The nanobody covered a largely helical surface of its target, a DNA repair protein, where aliphatic and aromatic side chains lay among several glutamates. All structures and binding outcomes described here came from computation, not from experiment.

Target sequence: MRQRDPNDPDPSSIPMIRENEMIPKEARIDVALEKYLAATPSLQEEISDLSPQEQKQQAQWAFEDEAESRGIEPWELVLELVAESPEELKAMRLEVHQEVAEALGMDLQDYLELNEIDD

Starting nanobody: EVQVVESGGGLVQPGGSLRLSCAASGFNSLNGPDFWAWYRQAPGNQHERVAIIISWGGRDYPDSVKGRFTISRDNAKNTGYLQMNSLKSEDTAVYYCARLVFDLTTSKLSSYWGQGTQVTVSS

Computed backbone of the complex, before any changes:
């Protein structure tokens, strides 16, 4: 193992520098918002003169509107943007459902049937 | 700041109906799936979940209330509801609304509870 600087720059350590690993849970929202903004240059231009906090808020509202237009929840759009394949997206979604079922104290199979989720 | 407030409790005769409401505010939708749940507690008993509705519409109930209670949500108003029909004396309890939010970045389920509303079923 090479000793890595734990203070790697955010763009380097979040979206593009993670070797062959899934994007870690704590970074997924930020990575999804960054990818969304990169794909929407007109929005970037519209908000470019706002403070960084205001830019993040505007990006989040636009992101929520995009999820609504696709007929999905905003957290689902986060996963769609960070997953690198349909297989990875399916694995990420199942991970969320497994963790939710555990946190709710529900049997996983009952939870999946209630939500009509095929695994 | 997340806030949760219940209303609609009261005194009702057996066989009657009540509709409980729960208003919530202060949530961030990117964090993960969210849920409305209703719990009840009678004196000397543990909390019992009597209804849950998940963000895409699935609903679950224990056998003790199935067919009599219906949970619903109105996302535009950030409000959850519990319709209670065919009430029985054993339904007497303090009813608590909970807004449950799963945070996909920490894998933790956070629960935000109201103060409770008393439901009393008696002649």
């Amino acid at each position: 193992m090479r000793q890595r600087d734990p203070n790697d720059p955010d763009p380097s350590s979040i979206p593009m520098i993670r070797e062959n690993e899934m994007i870690p849970k704590e970074a997924r929202i930020d990575v999804a918002l960054e990818k969304y903004l990169a794909a929407t240059p007109s929005l970037q231009e519209e908000i470019s003169d706002l403070s960084p906090q205001e830019q993040k808020q505007q990006a989040q509202w636009a992101f929520e509107d995009e999820a609504e237009s696709r007929g999905i929840e905003p957290w689902e759009l986060v996963l769609e943007l960070v997953a690198e394949s349909p297989e990875e997206l399916k694995a990420m979604r199942l991970e969320v459902h497994q963790e939710v079922a555990e946190a709710l104290g529900m049997d996983l199979q009952d939870y999946l049937e209630l939500n009509e989720i095929d695994d | 700041e997340v806030q949760v407030v219940e209303s609609g409790g009261g005194l009702v005769q057996p066989g009657g109906s009540l509709r409980l409401s729960c208003a919530a505010s202060g949530f961030n939708s990117l964090n993960g799936p969210d849920f409305w749940a209703w719990y009840r507690q009678a004196p000397g008993n543990q909390h019992e979940r009597v209804a849950i509705i998940i963000s895409w519409g699935g609903r679950d109930y224990p056998d003790s209330v199935k067919g009599r209670f219906t949970i619903s949500r109105d996302n535009a108003k950030n409000t959850g509801y519990l319709q209670m029909n065919s009430l029985k004396s054993e339904d007497t309890a303090v009813y608590y609304c909970a807004r449950l939010v799963f945070d996909l970045t920490t894998s933790k389920l956070s629960s935000y509870w109201g103060q409770g509303t008393q439901v009393t079923v008696s002649s």

Residues are numbered sequentially along each chain, not by an antibody scheme. At the start, the binder's CDR1 loop reached from target Ile29 and Phe63 to Trp75 and Val100. CDR2 lay against target Leu114 and Asn115, among others, while CDR3 met the stretches from Lys25 to Ile29 and from Val96 to Leu104. Every mutation was made in the binder, and each design was built on and compared with the best design so far.

## Design 1: Trp56→Arg/Leu109→Trp

Trp56→Arg/Leu109→Trp scored about level with the starting design and was not kept. In CDR2, Trp56 had rested against target Trp75, His97 and Asn115, whereas arginine only grazed Glu73. In CDR3, the new tryptophan covered target Ala103 and Leu104 as leucine had. Added packing elsewhere may have offset both the lost ring and the approach of binder Asp34 to the like-charged target Glu73.

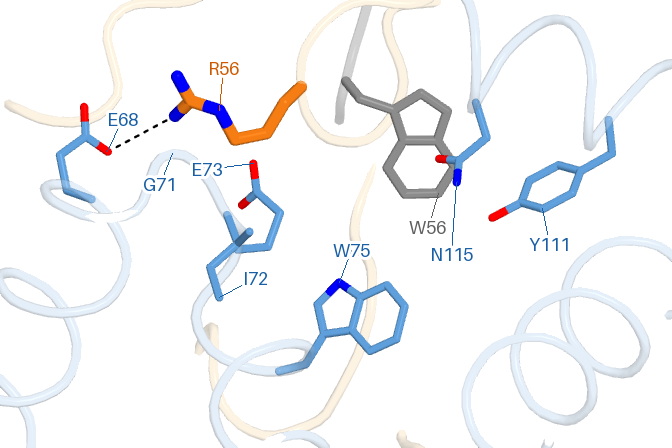
Trp56→Arg, with the old side chain in gray, the new one in orange and target residues, including Glu73, Trp75 and Asn115, in blue. In every panel, a dashed line is a polar contact in that particular model; a bond that most other predictions lack is treated as absent in the text.

## Design 2: Gly32→Ala/Pro33→Leu/Phe102→Ser/Ser107→Asn

Gly32→Ala/Pro33→Leu/Phe102→Ser/Ser107→Asn was predicted to be very harmful. Binder Pro33 had contacted target Trp75 and Val96, Phe102 had covered Val96, Glu99 and Val100, and Ser107 had hydrogen-bonded to Lys25 and Glu99. The variant could not be placed reliably. Removing an aromatic ring from the two valines was a plausible cause, but it was not tested alone.

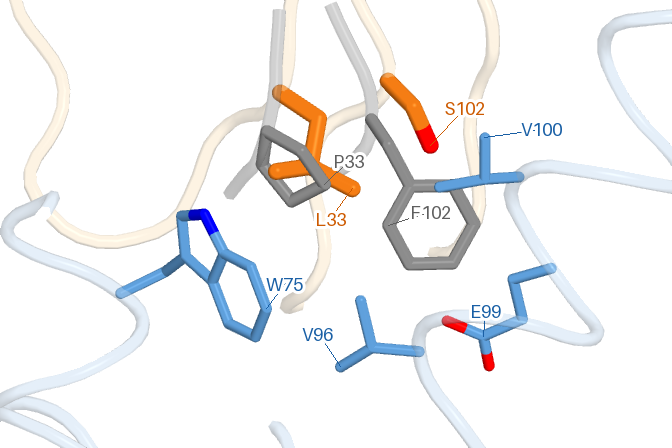
Pro33→Leu/Phe102→Ser with target Trp75, Val96, Glu99 and Val100.

## Design 3: Leu104→Val/Thr105→Ser

The CDR3 pair Leu104→Val/Thr105→Ser was predicted to be harmless, though not a gain worth keeping. Binder residue 104 exchanged target Trp75 for Val96, another nonpolar partner. Serine, lacking threonine's methyl group, gave up packing against target Glu26 and Ile29, which suggested that this packing contributed little.

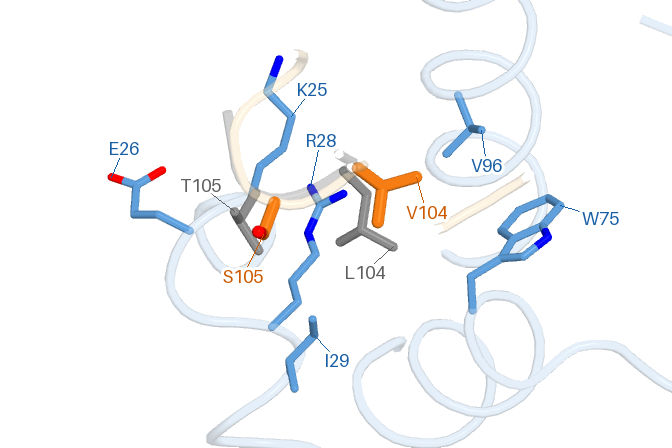
Leu104→Val/Thr105→Ser with target Lys25, Glu26, Ile29, Trp75 and Val96.

## Design 4: Trp56→Phe

With Trp56→Phe, the nanobody scored much as before, and tryptophan stayed. The smaller ring lay against target Glu76 instead of Trp75, His97 and Asn115. As with arginine, the indole's contacts appeared dispensable in this background.

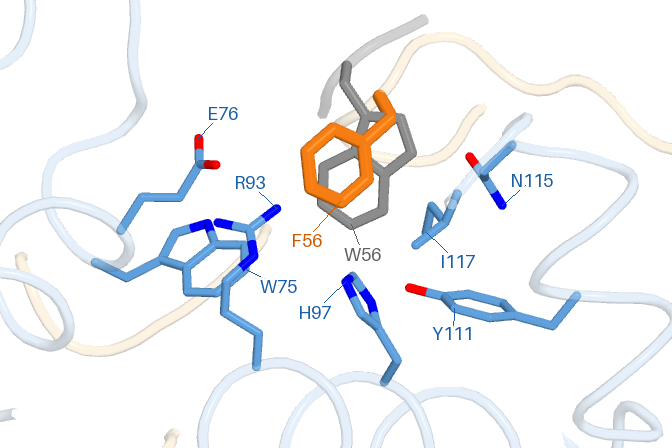
Trp56→Phe with target Trp75, Glu76, His97 and Asn115.

## Design 5: Leu30→Glu

Leu30→Glu, in CDR1, scored on a par with the start and was set aside. Leucine had nestled among target Ile29, Leu33, Gln60, Phe63, Glu64 and Pro74. Glutamate made no lasting contact, as might be expected of a charge at a mostly nonpolar site. Binder Ser29 also lost its hydrogen bond to target Glu64, while binder Asn31 picked up target Ile29. The contacts did not explain why so large a loss was tolerated.

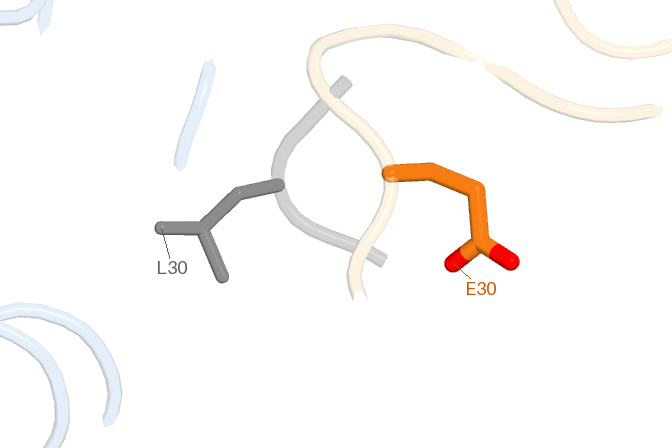
Leu30→Glu, with the old binder laid onto the new pose and no target residue near enough to draw.

## Design 6: Asp60→Glu

Asp60→Glu was predicted to be neutral and was not adopted. The longer CDR2 side chain left target Leu114 and only brushed Met106. Binder Arg49 and Ile52 lost their contacts with target Leu104, while binder Leu30 gained target Val78, perhaps in compensation.

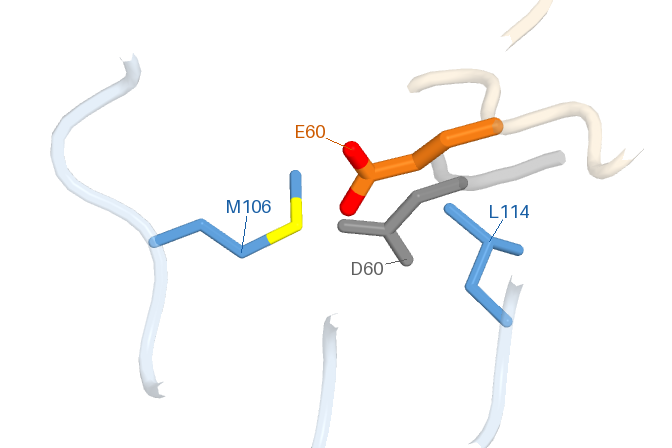
Asp60→Glu beside target Met106 and Leu114.

## Design 7: Ser29→Ile

Ser29→Ile scored about the same as the starting design, which remained the best design so far. Serine's hydrogen bond to target Glu64 gave way to broader packing against target Ile29, Leu33, Glu64 and Pro74. Elsewhere, binder Arg59 formed a salt bridge with target Asp119, but binder Leu30 lost target Phe63. Gains and losses seemed to cancel.

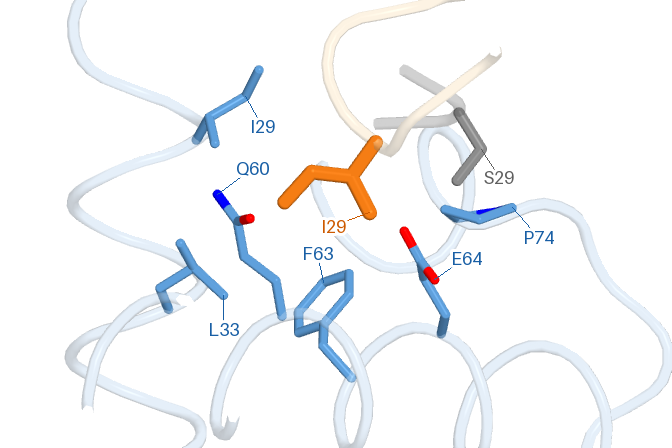
Ser29→Ile with target Ile29, Leu33, Glu64 and Pro74.

## Design 8: Leu30→Ile

Leu30→Ile scored far above the start and became the best design so far. Isoleucine kept target Ile29, Gln60, Phe63 and Pro74, released Leu33 and Glu64, and reached Val78. Next to it, binder Ser29 switched its hydrogen bond from target Glu64 to Glu73 and paired its backbone with that of target Trp75. In CDR2, the Gly58 backbone bonded to target Asn115.

Leucine and isoleucine are isomers, so shape was the likely cause. Branching closer to the backbone may have seated CDR1 in a way that allowed the new hydrogen bonds.

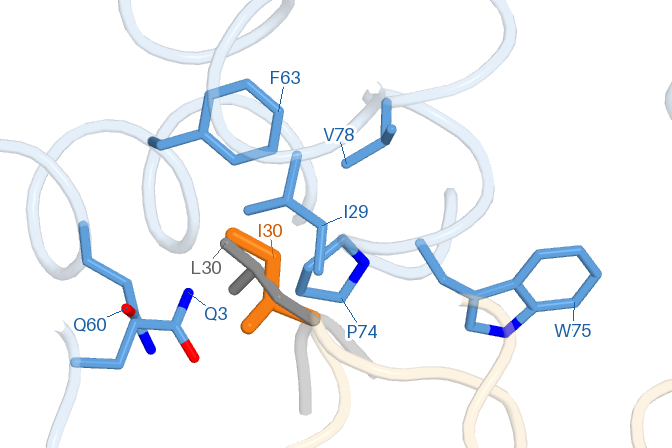
Leu30→Ile with target Ile29, Gln60, Phe63, Pro74, Trp75 and Val78.

## Design 9: Asn28→Ser/Pro33→Leu/Asp60→Ser/Ser107→Asn

Asn28→Ser/Pro33→Leu/Asp60→Ser/Ser107→Asn scored below design 8. On the binder, residue 28 stayed peripheral, Leu33 added target Val100, and Asn107 preserved the bonds to target Lys25 and Glu99. However, Ser60 hardly reached target Met106 and Leu114, Ile30 lost target Pro74, and Ser29 lost both hydrogen bonds, the backbone one passing to Ile30. No single mutation could be blamed.

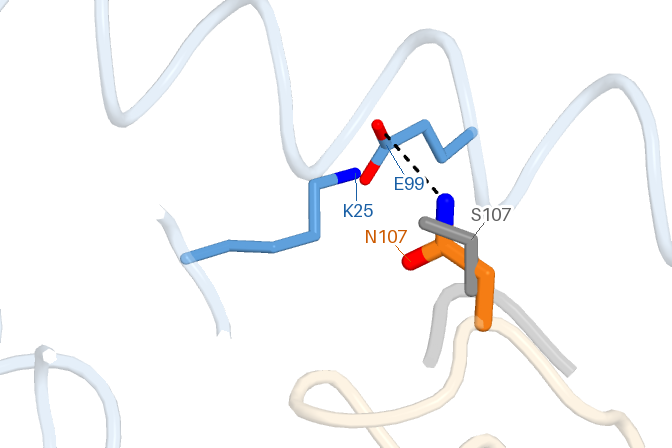
Ser107→Asn with target Lys25 and Glu99.

## Design 10: Ser29→Met/Phe35→His/Trp56→Leu/Leu109→Ile

The combination Ser29→Met/Phe35→His/Trp56→Leu/Leu109→Ile was predicted to be strongly harmful. Methionine rested on target Pro74 without serine's bonds to Glu73 and Trp75. Histidine put a polar ring against target Val100 and Leu104, binder Leu56 exchanged target Trp75 for Ile117, and Ile109 still met target Ala103. The lost bonds and the added polarity on a nonpolar patch may both have contributed.

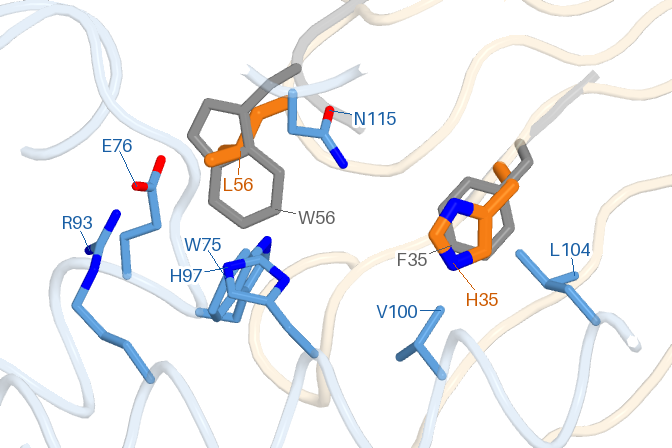
Trp56→Leu/Phe35→His with target Trp75, His97, Val100, Leu104 and Asn115.

## Design 11: Asn31→Phe/Asp60→Phe

With Asn31→Phe/Asp60→Phe, the nanobody scored below design 8. Binder Phe31 settled against target Ile29, but Phe60 failed to hold target Met106 and Leu114, despite their nonpolar character. Binder Ser29 again lost both hydrogen bonds, and these losses probably outweighed the new packing.

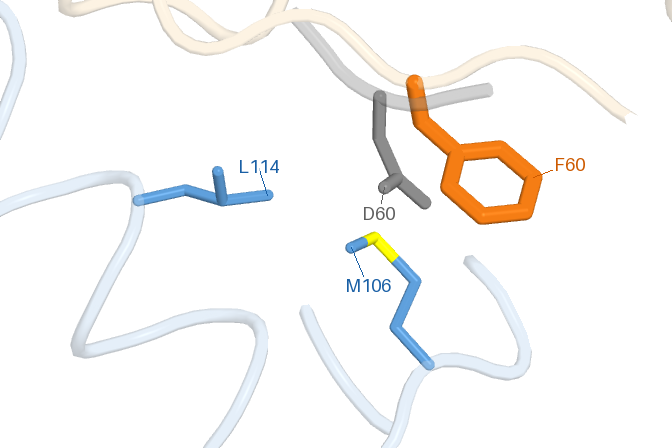
Asp60→Phe with target Met106 and Leu114.

## Design 12: Ser29→Leu/Pro33→Val/Phe35→Trp/Ile54→Trp

Ser29→Leu/Pro33→Val/Phe35→Trp/Ile54→Trp was predicted to be harmful, leaving design 8 in place. Binder Val33 added target Val100, both tryptophans reached target Leu104, and Trp54 hydrogen-bonded to target Asn115. Against this, binder Leu29 disengaged, Leu109 left target Ala103, and Asp34 drew near target Glu73. Lost hydrogen bonds, charge repulsion or excess bulk could each have been responsible.

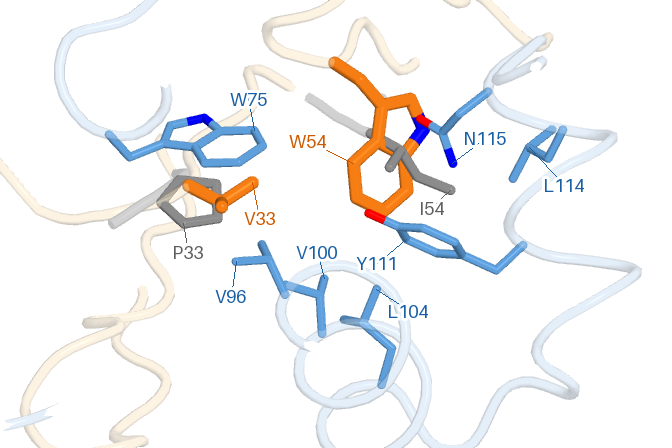
Ile54→Trp/Pro33→Val with target Trp75, Val100, Leu104, Tyr111 and Asn115.

## Design 13: Gly32→Ser/Pro33→Val/Ile54→Leu/Thr105→Ser

Gly32→Ser/Pro33→Val/Ile54→Leu/Thr105→Ser scored above design 8, and all four mutations were carried forward. Binder Val33 bridged target Trp75 and Val100, where proline had met only the former. Leu54 kept target Tyr111 and Asn115 and traded Met106 for Leu114, while both new serines made only glancing contact.

Binder Ser29 lost its hydrogen bonds, but Ile30 took over the backbone pairing with target Trp75. That exchange had also occurred in design 9, so it did not by itself explain the gain. A better nonpolar fit at positions 33 and 54 was plausible, though neither was isolated.

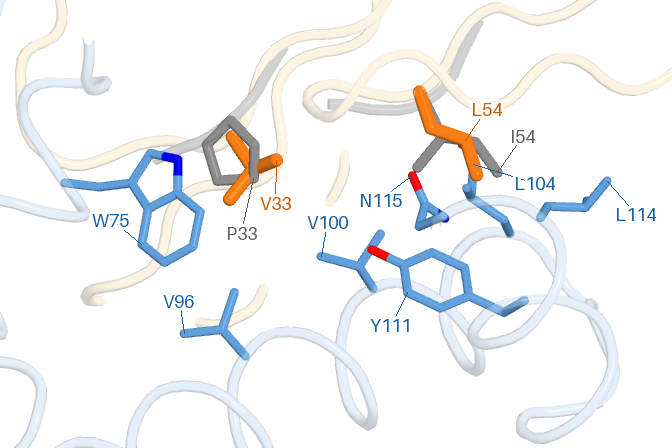
Ile54→Leu/Pro33→Val with target Trp75, Val100, Tyr111, Leu114 and Asn115.

## Design 14: Asn31→Met/Phe102→Trp

Asn31→Met/Phe102→Trp scored far below design 13. Binder Asn31 had lain against target Ile29, and Phe102 against target Glu99, Val100 and Ala103. No dependable pose emerged for the variant. The larger indole may not have fitted against that helix, although the methionine could also have been at fault.

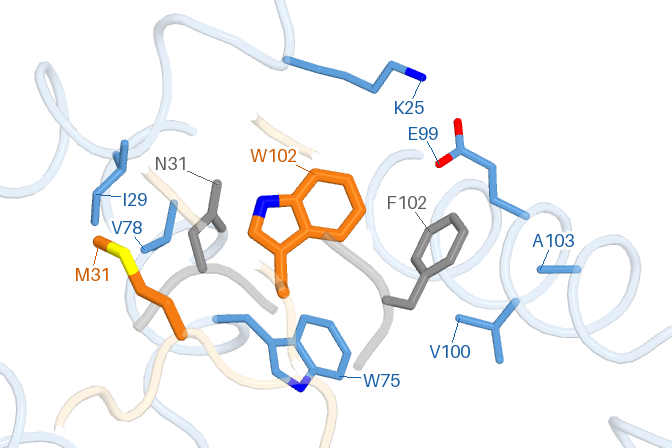
Phe102→Trp/Asn31→Met laid onto the earlier design's pose, with target Ile29, Glu99, Val100 and Ala103.

## Design 15: Asn28→Thr

Asn28→Thr was predicted to be harmless but was not retained. Asparagine had only skimmed target Glu64, and threonine found no consistent partner, as befitted a position at the rim of the interface.

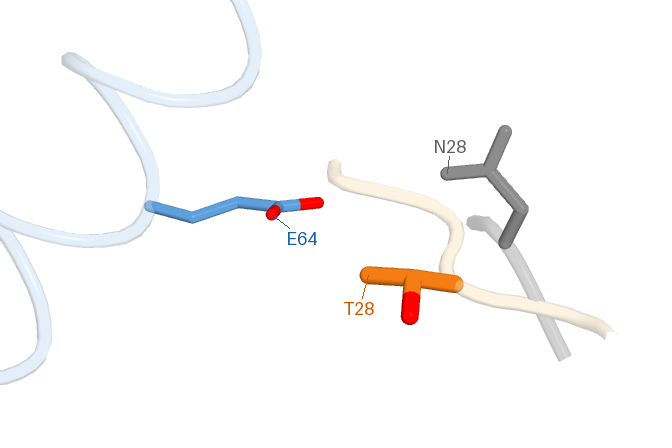
Asn28→Thr with target Glu64.

## Design 16: Asn31→Thr/Phe35→Tyr/Ser55→Ile/Phe102→Pro

Together, Asn31→Thr/Phe35→Tyr/Ser55→Ile/Phe102→Pro scored far below design 13. Both binder phenylalanines had contacted target Val100, Asn31 had met target Ile29, and Ser55 had grazed target Trp75. The new pose was too uncertain to interpret. Proline removed a ring and may have distorted CDR3, but its effect could not be separated from the others.

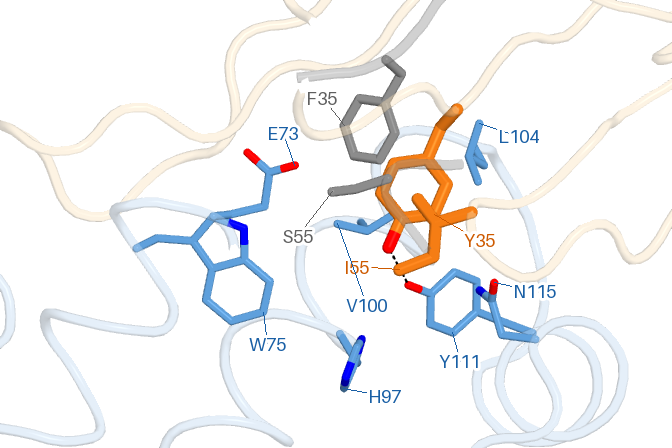
Phe35→Tyr/Ser55→Ile with target Trp75, Val100, Leu104 and Tyr111.

## Design 17: Leu104→Val

On its own, Leu104→Val scored about level with design 13, which remained the best design so far. Both side chains touched target Trp75 and Val96, so the shorter one apparently sufficed.

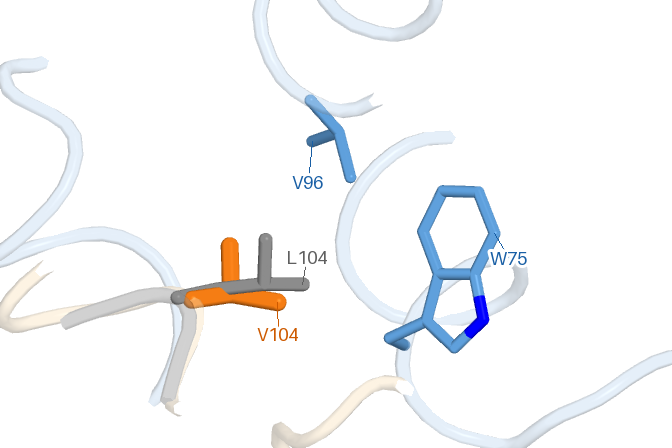
Leu104→Val with target Trp75 and Val96.

## Design 18: Phe35→Met/Ser111→Asp

Phe35→Met/Ser111→Asp was predicted to be helpful, and both mutations were kept. Methionine retained target Val100 and added Leu104, while binder Trp56 gained packing and a hydrogen bond with target Glu76. Histidine and tryptophan at position 35 had reached the same two residues in lower-scoring designs, so any advantage may have lain in methionine's flexible, nonpolar chain. Binder residue 111, in CDR3, had no stable contact before or after, but an indirect contribution could not be excluded.

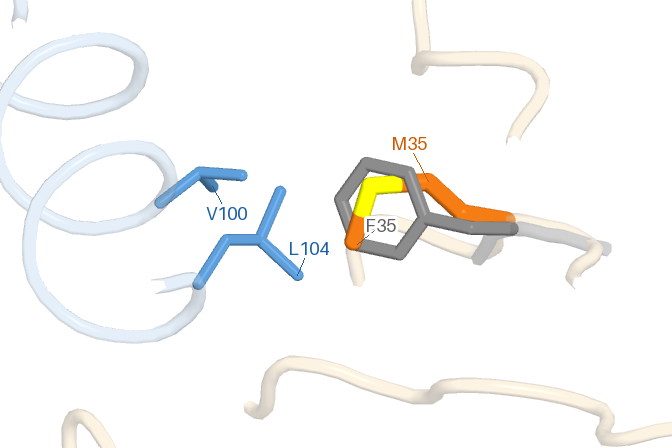
Phe35→Met with target Val100 and Leu104.

## The resulting interface

Design 18 was the best overall. It scored far above the start and had a confidently predicted interface.

Final nanobody: EVQVVESGGGLVQPGGSLRLSCAASGFNSINSVDMWAWYRQAPGNQHERVAIILSWGGRDYPDSVKGRFTISRDNAKNTGYLQMNSLKSEDTAVYYCARLVFDLSTSKLSDYWGQGTQVTVSS

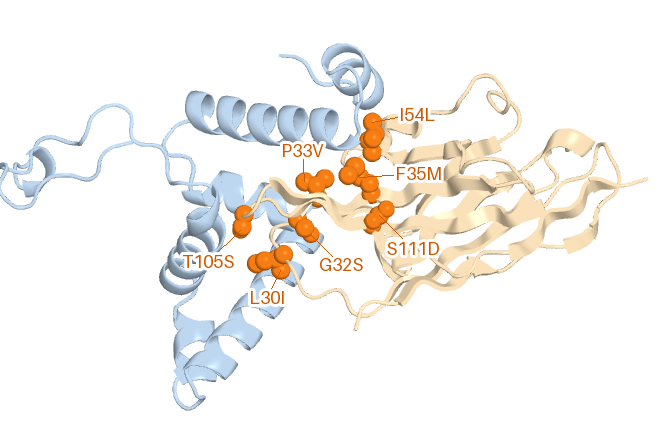
The final complex, with the target in pale blue, the binder in pale orange and side chains that differ from the start as orange spheres.

The predictions most clearly favored isoleucine at binder position 30, set among target Ile29, Leu33, Phe63 and Pro74, with a CDR1 backbone hydrogen bond to Trp75. As parts of combinations, they favored nonpolar side chains of moderate size: Val33 on target Trp75 and Val100, Met35 on target Val100 and Leu104, and Leu54 among target Met106, Tyr111 and Leu114. The modelled interface also retained binder Phe102 over target Val100 and Ala103, Ser107 bonded to target Lys25 and Glu99, and the backbone of residues 56 to 58 bonded to target Asn115.

Binder positions 28 and 104 tolerated conservative changes, as did 56 and 60 in the starting background. The predictions argued most strongly against replacing Phe102, since every design that did so lost a reliable pose, although each carried other mutations. With the same caveat, they disfavored replacing Asn31, placing histidine, tyrosine or tryptophan at position 35, and adding bulky aromatic rings at positions 54 or 60.